Researcher: The target is a DinB superfamily protein from unclassified Phycisphaerae, possibly a single domain of it. The site is a helical surface with the N-terminal loop alongside.

Target sequence: MHIAKSGITGSFASLQAVLGQLADVLAALNDEQYVRQPVGVIDGSFGGHVRHCLDHCESLCRGAASGLIDYDQRERGTPVETSRTAALAAIASIERSLAALDDAALTLPLRVTTLLAGDRAAITSDSSLGRELAFVLSHTVHHYALLAAICRTLGVPTPARFGFAPSTISYLDSPACAR

Starting nanobody, numbered sequentially like the target: QVQLQESGGGLVQAGGSLRLSCAASERTDSINKMGWFRQGPGKEREFAAAIFLLIGETYYADSVKGRFTISRDNDKNTVYLQMNSLKPDDTAVYYCAAGKRFSFGQADLPSQYDYWGQGTQVTVSS

Co-folded model of the target and the binder:
């Protein structure tokens, strides 16, 4: 089957959902807006933030296969930062990788290498795929707040709940939230 | 309102081929994906194939993979379904669908499609 099962559930669906939000925003931008440096808002173009988010997602997917993640060791020179269609293709690839995972994978042990400072010293820590999923999701949502600011300067609307944490979405969708 | 028009259905012998077309009308809303669903006699509507128009990514149900090919003509908002090696079990009404959202992993869900054609009958005789 080329397509994930209908009604995808489980913990990885949360990351798939936020990636779908990003794809919708990418479809609403044009190529010039994607690479434009926003003056006086934040550092980095829309495309730069997208690349950063997608690099983390890709590292998570590779880590699920290898047991090792280095978020600071990223492929350079890819067209994701400068091409909306390359970013959309990367999202499609990440979503295919995520669709192959289920909640049994959450306990997969991982080793994670992280720079703590700009001095090139790194640490390696024990972790799990579930813990790293939570980190990547939080990191992605944080960048979406920055992307929303860029969209405001461009006059481009964002989808409802763009950048909302999964716990916020779950609370808002609960029957108790109606009051 | 987007209107979808299917064409190319008909009667064909098992082992044969048909090519379906679906054209979408001009609209103010963006269409980002198009797909084909089918409903056989006494069966529920099921996903067959989809294509994301901007990047050309394609998705297929297992039952048709390797026999069916979805393709696009972006200039005309038109998609095609080339159906080869047809079997009697492929007999169905084929519906074209179009959606505004990406959501790559859910392209097989009817709820992800905003517009639907009236359907075209495909009958495969043994």
């Amino acid at each position: 089957m080329h397509i994930a099962k209908s009604g995808i559930t489980g913990s990885f669906a949360s990351l798939q959902a936020v990636l779908g939000q990003l794809a919708d925003v990418l479809a609403a931008l044009n190529d010039e807006q994607y690479v434009r440096q926003p003056v006086g808002v934040i550092d980095g173009s829309f495309g730069g933030h997208v690349r950063h988010c997608l690099d983390h997602c890709e590292s998570l997917c590779r880590g699920a296969a290898s047991g090792l993640i280095d978020y600071d060791q990223r492929e350079r020179g890819t067209p994701v930062e400068t091409s909306r269609t390359a970013a959309l293709a990367a999202i499609a690839s990440i979503e295919r990788s995520l669709a192959a995972l289920d909640d049994a994978a959450l306990t997969l042990p991982l080793r994670v290498t992280t720079l703590l400072a700009g001095d090139r010293a790194a640490i390696t820590s024990d972790s799990s795929l579930g813990r790293e999923l939570a980190f990547v999701l939080s990191h992605t949502v944080h960048h979406y707040a920055l992307l929303a600011a860029i969209c405001r300067t461009l006059g481009v609307p964002t989808p409802a709940r763009f950048g909302f944490a999964p716990s916020t979405i779950s609370y808002l969708d609960s029957p108790a939230c109606a009051r | 309102q987007v209107q979808l028009q299917e064409s190319g259905g008909g009667l064909v012998q098992a082992g044969g081929s048909l090519r379906l077309s679906c054209a979408a009308s001009e609209r103010t809303d963006s269409i980002n994906k198009m797909g084909w669903f089918r409903q056989g006699p006494g069966k529920e509507r099921e996903f067959a194939a989809a294509i994301f128009l901007l990047i050309g990514e394609t998705y297929y149900a297992d039952s048709v993979k390797g026999r069916f090919t979805i393709s696009r003509d972006n200039d005309k908002n038109t998609v095609y379904l080339q159906m080869n090696s047809l079997k009697p079990d492929d007999t169905a009404v084929y519906y074209c669908a179009a959606g505004k959202r990406f959501s790559f992993g859910q392209a097989d869900l009817p709820s992800q499609y905003d517009y639907w054609g009236q359907g075209t009958q495909v009958t495969v005789s043994s």

How does the nanobody sit on it?

Modeller: The structures and binding outcomes here are all predictions, unsupported by experiment. In the binder's CDR2, Leu54 and Ile55 rest on target Thr85 and Leu88, while Glu57 pairs with target Arg96. From CDR3, Phe102 and Phe104 lie against the helices.

Researcher: With that as the parent sequence, how do the binder substitutions Glu57Asp/Arg101Asn/Asp108Asn/Leu109Arg fare?

Modeller: Glu57 touches target Ala92 besides its salt bridge, while the others only graze target Asp24, Ala4 or Ser6. The candidate ranks worse and has no reliable pose. The shorter aspartate may struggle to reach Arg96, though any of the substitutions could contribute.

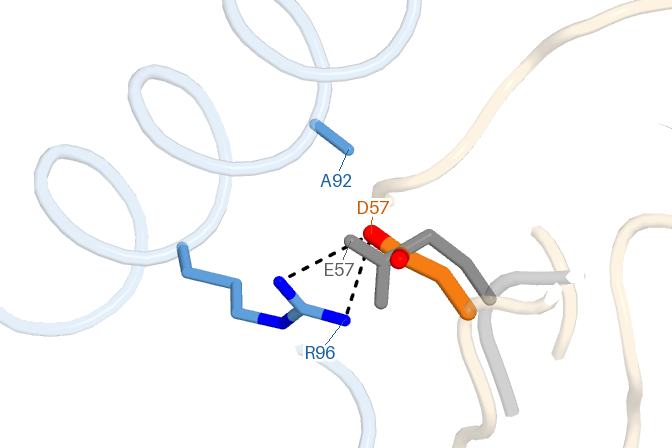
Glu57Asp near target Ala92 and Arg96, with the old side chain gray, the new one orange and target residues blue. In every panel, a dashed line is a polar contact in that particular model; the text follows the consensus of the predictions, so the two can differ.

Researcher: What about Phe102Tyr/Phe104Leu/Ala107Gly/Leu109Trp?

Modeller: Phe102 covers target Ala23, Ala27 and Leu88, and Phe104 covers target Ile91, Ala92 and Glu95. The others make little or no contact. By the model, this candidate is less likely to bind. Its placement is uncertain, perhaps because leucine cannot replace a broad, flat ring.

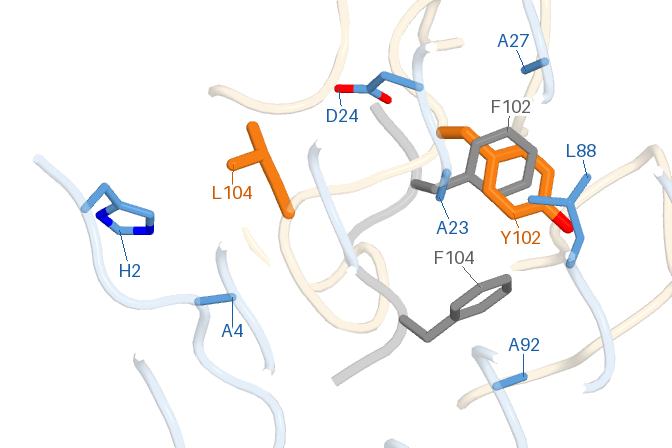
Phe102Tyr/Phe104Leu with target Ala23, Asp24, Ala27, Leu88 and Ala92.

Researcher: And Leu109Pro alone?

Modeller: Leu109 just brushes target Ser6. The candidate ranks far worse, with no dependable pose. Since there is so little contact to lose, proline probably distorts CDR3 by restricting its backbone.

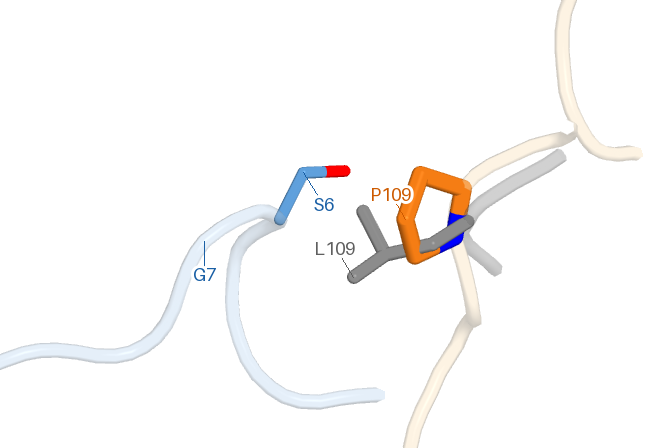
Leu109Pro laid onto the parent's pose, beside target Ser6 and Gly7.

Researcher: What happens with Phe102Arg/Ser103Asp/Phe104Tyr/Leu109Asp?

Modeller: The phenylalanines cover largely nonpolar patches, while Ser103 and Leu109 skim target Glu95 and Ser6. Binding is far less likely, by the model, and no clear pose emerges. Placing a charge against target alanines and leucine is one plausible cost.

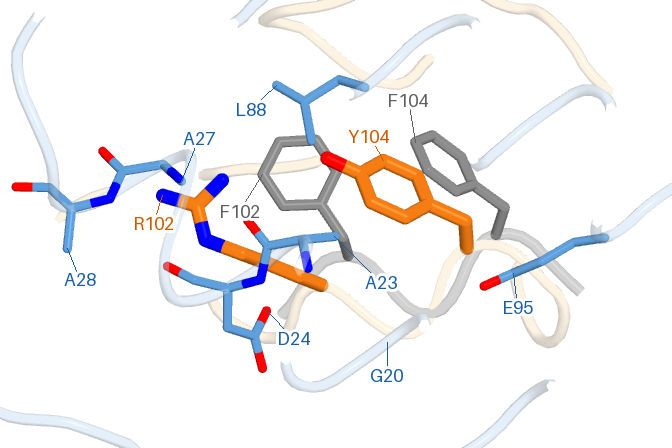
Phe102Arg/Phe104Tyr laid onto the parent's pose, near target Ala23, Asp24, Leu88 and Glu95.

Researcher: How does Leu54Gln/Phe104Asp do?

Modeller: Leu54 sits on target Thr85 and Leu88, and Phe104 on Ile91, Ala92 and Glu95. This pair ranks far worse and cannot be placed reliably. Aspartate would give up the ring's packing and may repel Glu95, but its effect is not separated from the glutamine's.

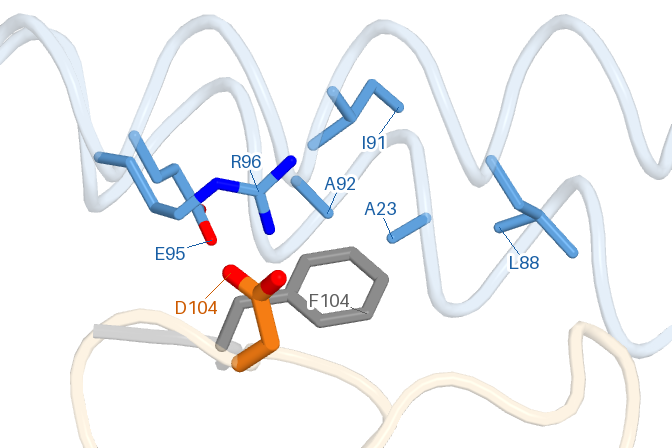
Phe104Asp among target Leu88, Ile91, Ala92 and Glu95.

Researcher: What does Gly105Phe do?

Modeller: Gly105 hydrogen-bonds through its backbone to target Glu95. The candidate ranks about the same, so the parent sequence stays. The ring reaches target Gln16 and Ala17, but binder positions 104 and 105 lose their backbone bonds to Glu95. Gain and loss may cancel.

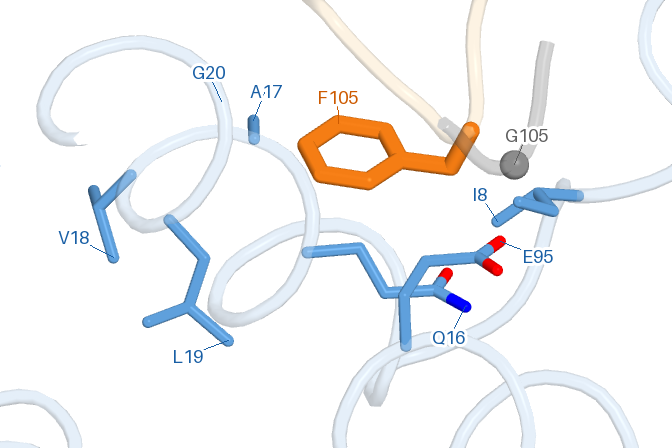
Gly105Phe with target Ile8, Gln16, Ala17 and Glu95.

Researcher: And Phe102Tyr/Leu109Arg?

Modeller: Phe102 combines its packing with a backbone hydrogen bond to target Asp24, and Leu109 grazes target Ser6. The ranking is essentially unchanged, and neither substitution is kept. Tyr102 preserves the ring's contacts and Arg109 brushes target Ala4, so both seem tolerated.

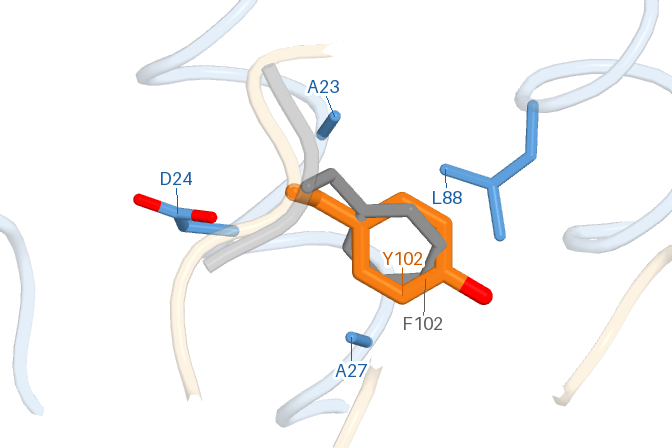
Phe102Tyr beside target Ala23, Asp24, Ala27 and Leu88.

Researcher: What of Asn32Tyr/Leu54Phe/Tyr59Phe/Leu109Ile?

Modeller: Only Leu54 makes substantial contact, at target Thr85 and Leu88. The model makes this candidate far less likely to bind, with no settled pose. Larger rings at binder positions 32 and 54 might crowd the interface.

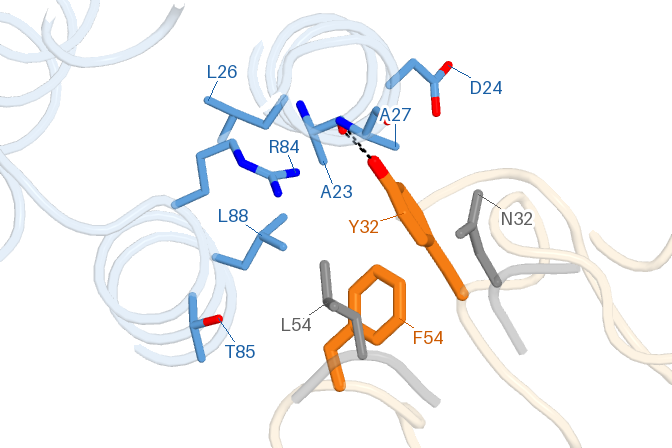
Asn32Tyr/Leu54Phe near target Ala27, Arg84, Thr85 and Leu88.

Researcher: How about Leu54Glu/Phe102Tyr?

Modeller: Leu54 lies on target Thr85 and Leu88, and Phe102 on Ala23, Ala27 and Leu88. This candidate ranks far better and becomes the parent sequence. Glu54 forms a salt bridge with target Arg84, while Tyr102 keeps the existing contacts. The charge pair, which leucine cannot offer, is a likely explanation, although Leu54Glu is never tested alone.

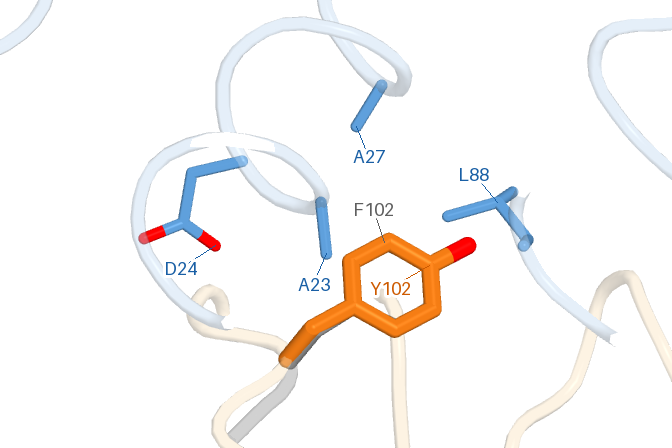
Phe102Tyr with target Ala23, Asp24, Ala27 and Leu88.

Researcher: On that parent sequence, what does Ser103Pro do?

Modeller: Ser103 has only marginal contact with target Glu95. By the model, the candidate is more likely to bind, and it is carried forward. Proline merely grazes target Gly20 and Glu95, but binder Ile55 gains packing against target Ala89, and Tyr102 against target Asp24. Proline may hold the loop in a shape that seats its neighbours well.

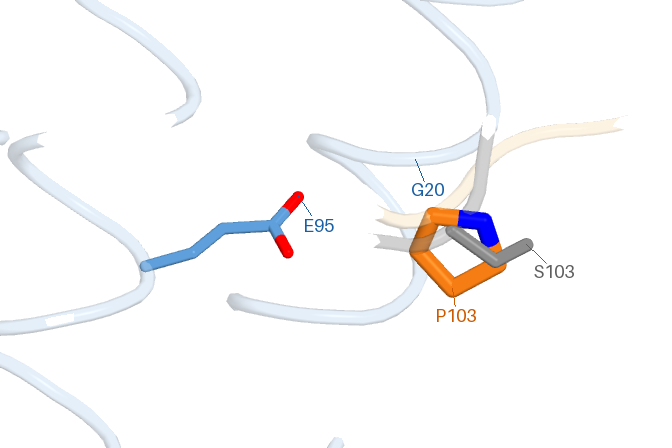
Ser103Pro near target Gly20 and Glu95.

Researcher: What about Tyr102Trp/Gly105Asn?

Modeller: Tyr102 fits against target Ala23, Asp24, Ala27 and Leu88, and Gly105 bonds to target Glu95. The pair ranks far worse, without a trustworthy pose. Tryptophan may be too bulky here, or asparagine may disturb the loop.

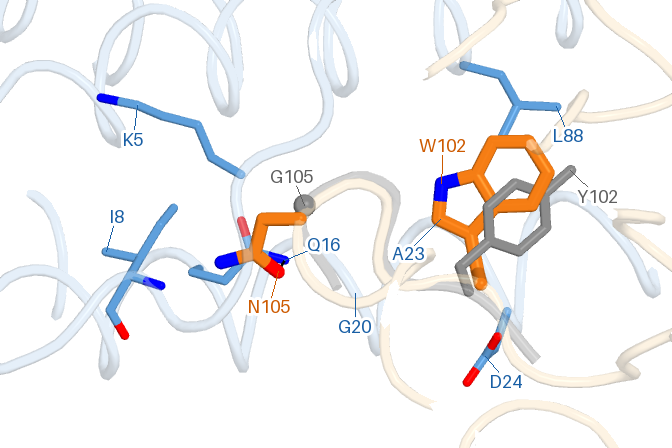
Tyr102Trp/Gly105Asn with target Gln16, Gly20, Ala23, Asp24 and Leu88.

Researcher: And Pro103Ala?

Modeller: Pro103 lightly touches target Gly20 and Glu95. Alanine ranks worse. It skims target Asp24, and binder Asp108 picks up target Ala4, but the packing that Ile55 and Tyr102 gained with proline disappears. That supports the idea that proline works through loop shape.

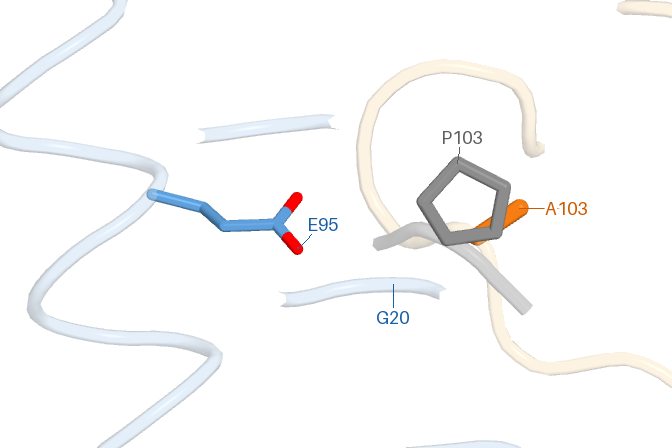
Pro103Ala near target Gly20 and Glu95.

Researcher: How does Glu57Phe/Thr58Asp compare?

Modeller: Glu57 touches target Ala92 and forms a salt bridge with Arg96, which also hydrogen-bonds to the backbone of binder Thr58. Binding becomes far less likely, by the model. Phe57 lies against Ala92 and Arg96, but both polar links vanish, the pose shifts, and Ile55 leaves target Ala89. Packing apparently cannot replace the arginine's polar partners.

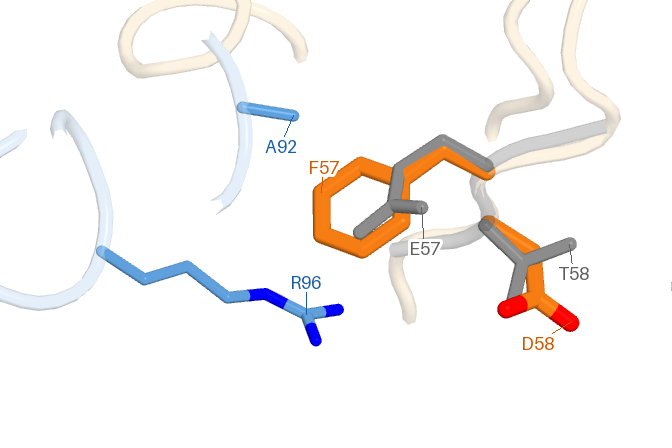
Glu57Phe/Thr58Asp beside target Ala92 and Arg96.

Researcher: Tyr59Phe/Tyr102Phe removes two hydroxyls. What follows?

Modeller: Tyr59 leans on target Arg96, and Tyr102 on the patch around target Ala23 and Ala27. The candidate ranks far worse. Phe59 moves to target Ala4, Phe102 trades Ala27 for Gly20, and binder Arg101 loses its salt bridge with target Asp24. The hydroxyls may help position the rings, though which matters more is unresolved.

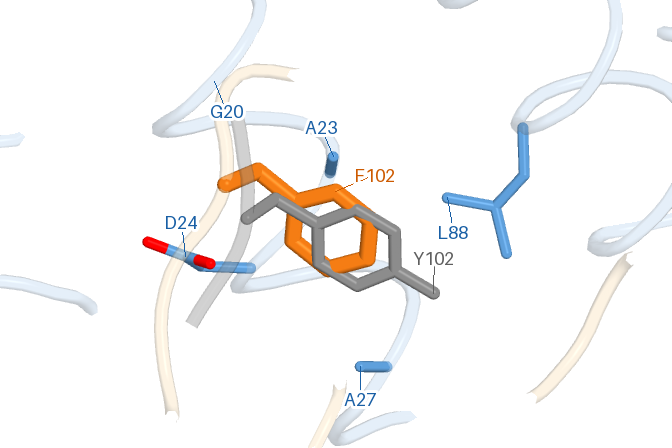
Tyr102Phe with target Gly20, Ala23, Asp24, Ala27 and Leu88.

Researcher: What about Pro103Lys/Gly105Leu?

Modeller: Pro103 skims target Gly20 and Glu95, and Gly105 bonds to Glu95. This ranks far worse. Lys103 finds no steady partner, Leu105 rests on Glu95 without the hydrogen bond, and the packing that came with proline is lost again. Altered loop geometry may underlie these losses.

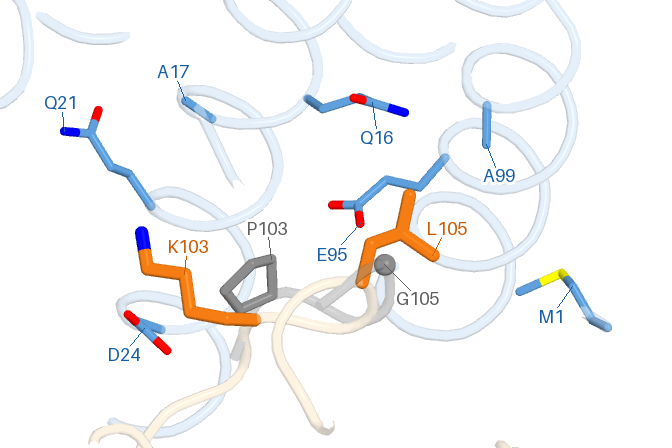
Pro103Lys/Gly105Leu near target Gln16, Ala17, Asp24 and Glu95.

Researcher: And Ile55Ser/Tyr59Trp/Arg101Gln/Pro103Ser?

Modeller: Ile55 covers target Thr85, Leu88 and Ala89, Tyr59 meets target Arg96, Arg101 pairs with target Asp24, and Pro103 makes little contact. By the model, the candidate is far less likely to bind. Its pose is undetermined, plausibly because nonpolar packing, a salt bridge and loop rigidity are removed together.

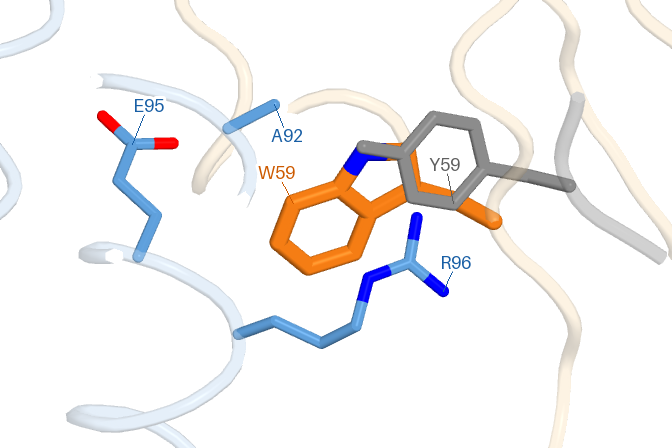
Tyr59Trp beside target Ala92, Glu95 and Arg96.

Researcher: How does Ile55Gln/Tyr102Arg/Pro103Arg/Phe104Trp fare?

Modeller: Ile55, Tyr102 and Phe104 all converge on target Leu88, with Pro103 linking the aromatic residues. It ranks far worse and lacks a credible pose. Polar and charged side chains probably suit this greasy patch poorly, and tryptophan may not fit.

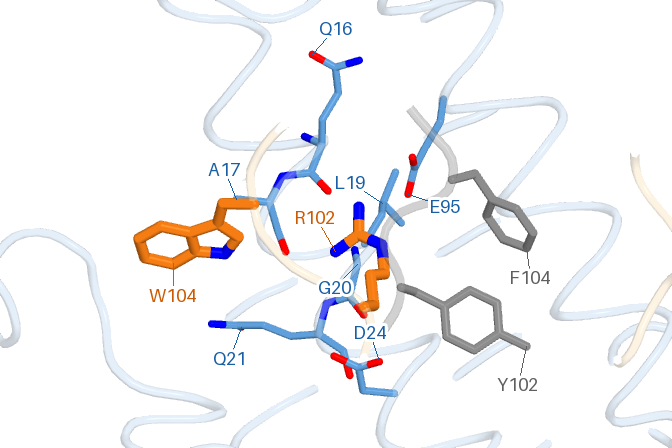
Tyr102Arg/Phe104Trp laid onto the parent's pose, near target Gln16, Gly20, Asp24 and Glu95.

Researcher: What about Asp29Ser/Asn32Thr/Gly105Tyr/Ala107Val?

Modeller: Asp29 and Ala107 have no stable contact, Asn32 brushes target Ala27, and Gly105 bonds to target Glu95. The candidate ranks better and becomes the parent sequence. Tyr105 lies against target Ile8, Gln16, Ala17 and Glu95 and, unlike the earlier phenylalanine, keeps the backbone bond. The other new residues touch little or nothing.

Elsewhere, binder Thr58 gains a backbone bond with target His2, and Tyr59 and Asp108 meet target Ala4, while Ile55 and Glu57 lose target Ala89 and Ala92 respectively. The tyrosine's wider footprint may explain the gain, but it is not isolated from the other substitutions.

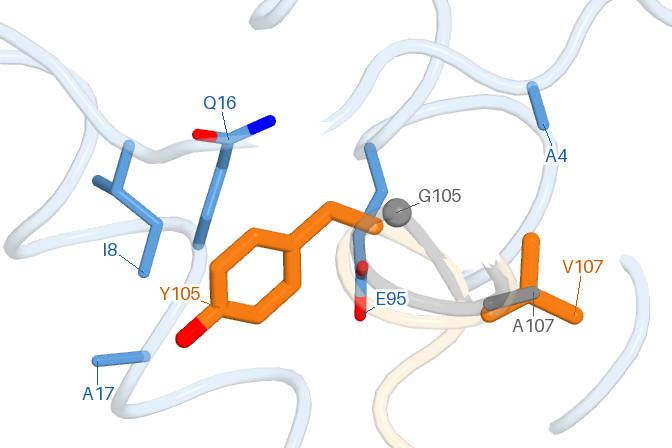
Gly105Tyr/Ala107Val with target Ala4, Ile8, Gln16, Ala17 and Glu95.

Researcher: Which design is best overall?

Modeller: That one, carrying Asp29Ser/Asn32Thr/Leu54Glu/Phe102Tyr/Ser103Pro/Gly105Tyr/Ala107Val. It ranks far better than the start, and its interface is predicted with confidence.

Final sequence: QVQLQESGGGLVQAGGSLRLSCAASERTSSITKMGWFRQGPGKEREFAAAIFLEIGETYYADSVKGRFTISRDNDKNTVYLQMNSLKPDDTAVYYCAAGKRYPFYQVDLPSQYDYWGQGTQVTVSS

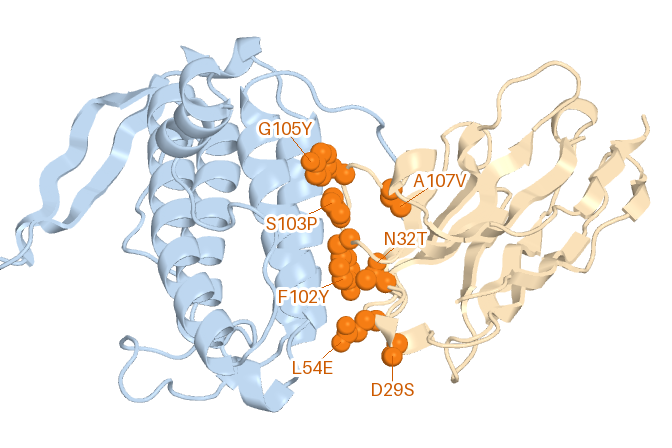
The whole final complex, with the target pale blue, the binder pale orange and side chains that differ from the start as orange spheres.

Researcher: So what does this target want from a binder?

Modeller: The predictions favor a nonpolar centre bordered by matched charges. Binder Ile55, Tyr102 and Phe104 cover the surface around target Ala23, Leu88 and Ile91. Around them, binder Glu54, Glu57 and Arg101 pair with target Arg84, Arg96 and Asp24 respectively.

In CDR3 they favor proline at 103, probably for shape, and the best design has a tyrosine at 105 that adds packing while keeping its backbone bond to target Glu95. Binder Thr58, Tyr59, Tyr60 and Asp108, with nearby framework residues, hold the target's N-terminal loop.

They disfavor proline at binder position 109 and replacing the one at 103. Less certainly, since these substitutions come in groups, they argue against arginine or tryptophan at 102, replacing Phe104, polar residues at 55, stripping the hydroxyls from Tyr59 and Tyr102 together, and breaking the salt bridges.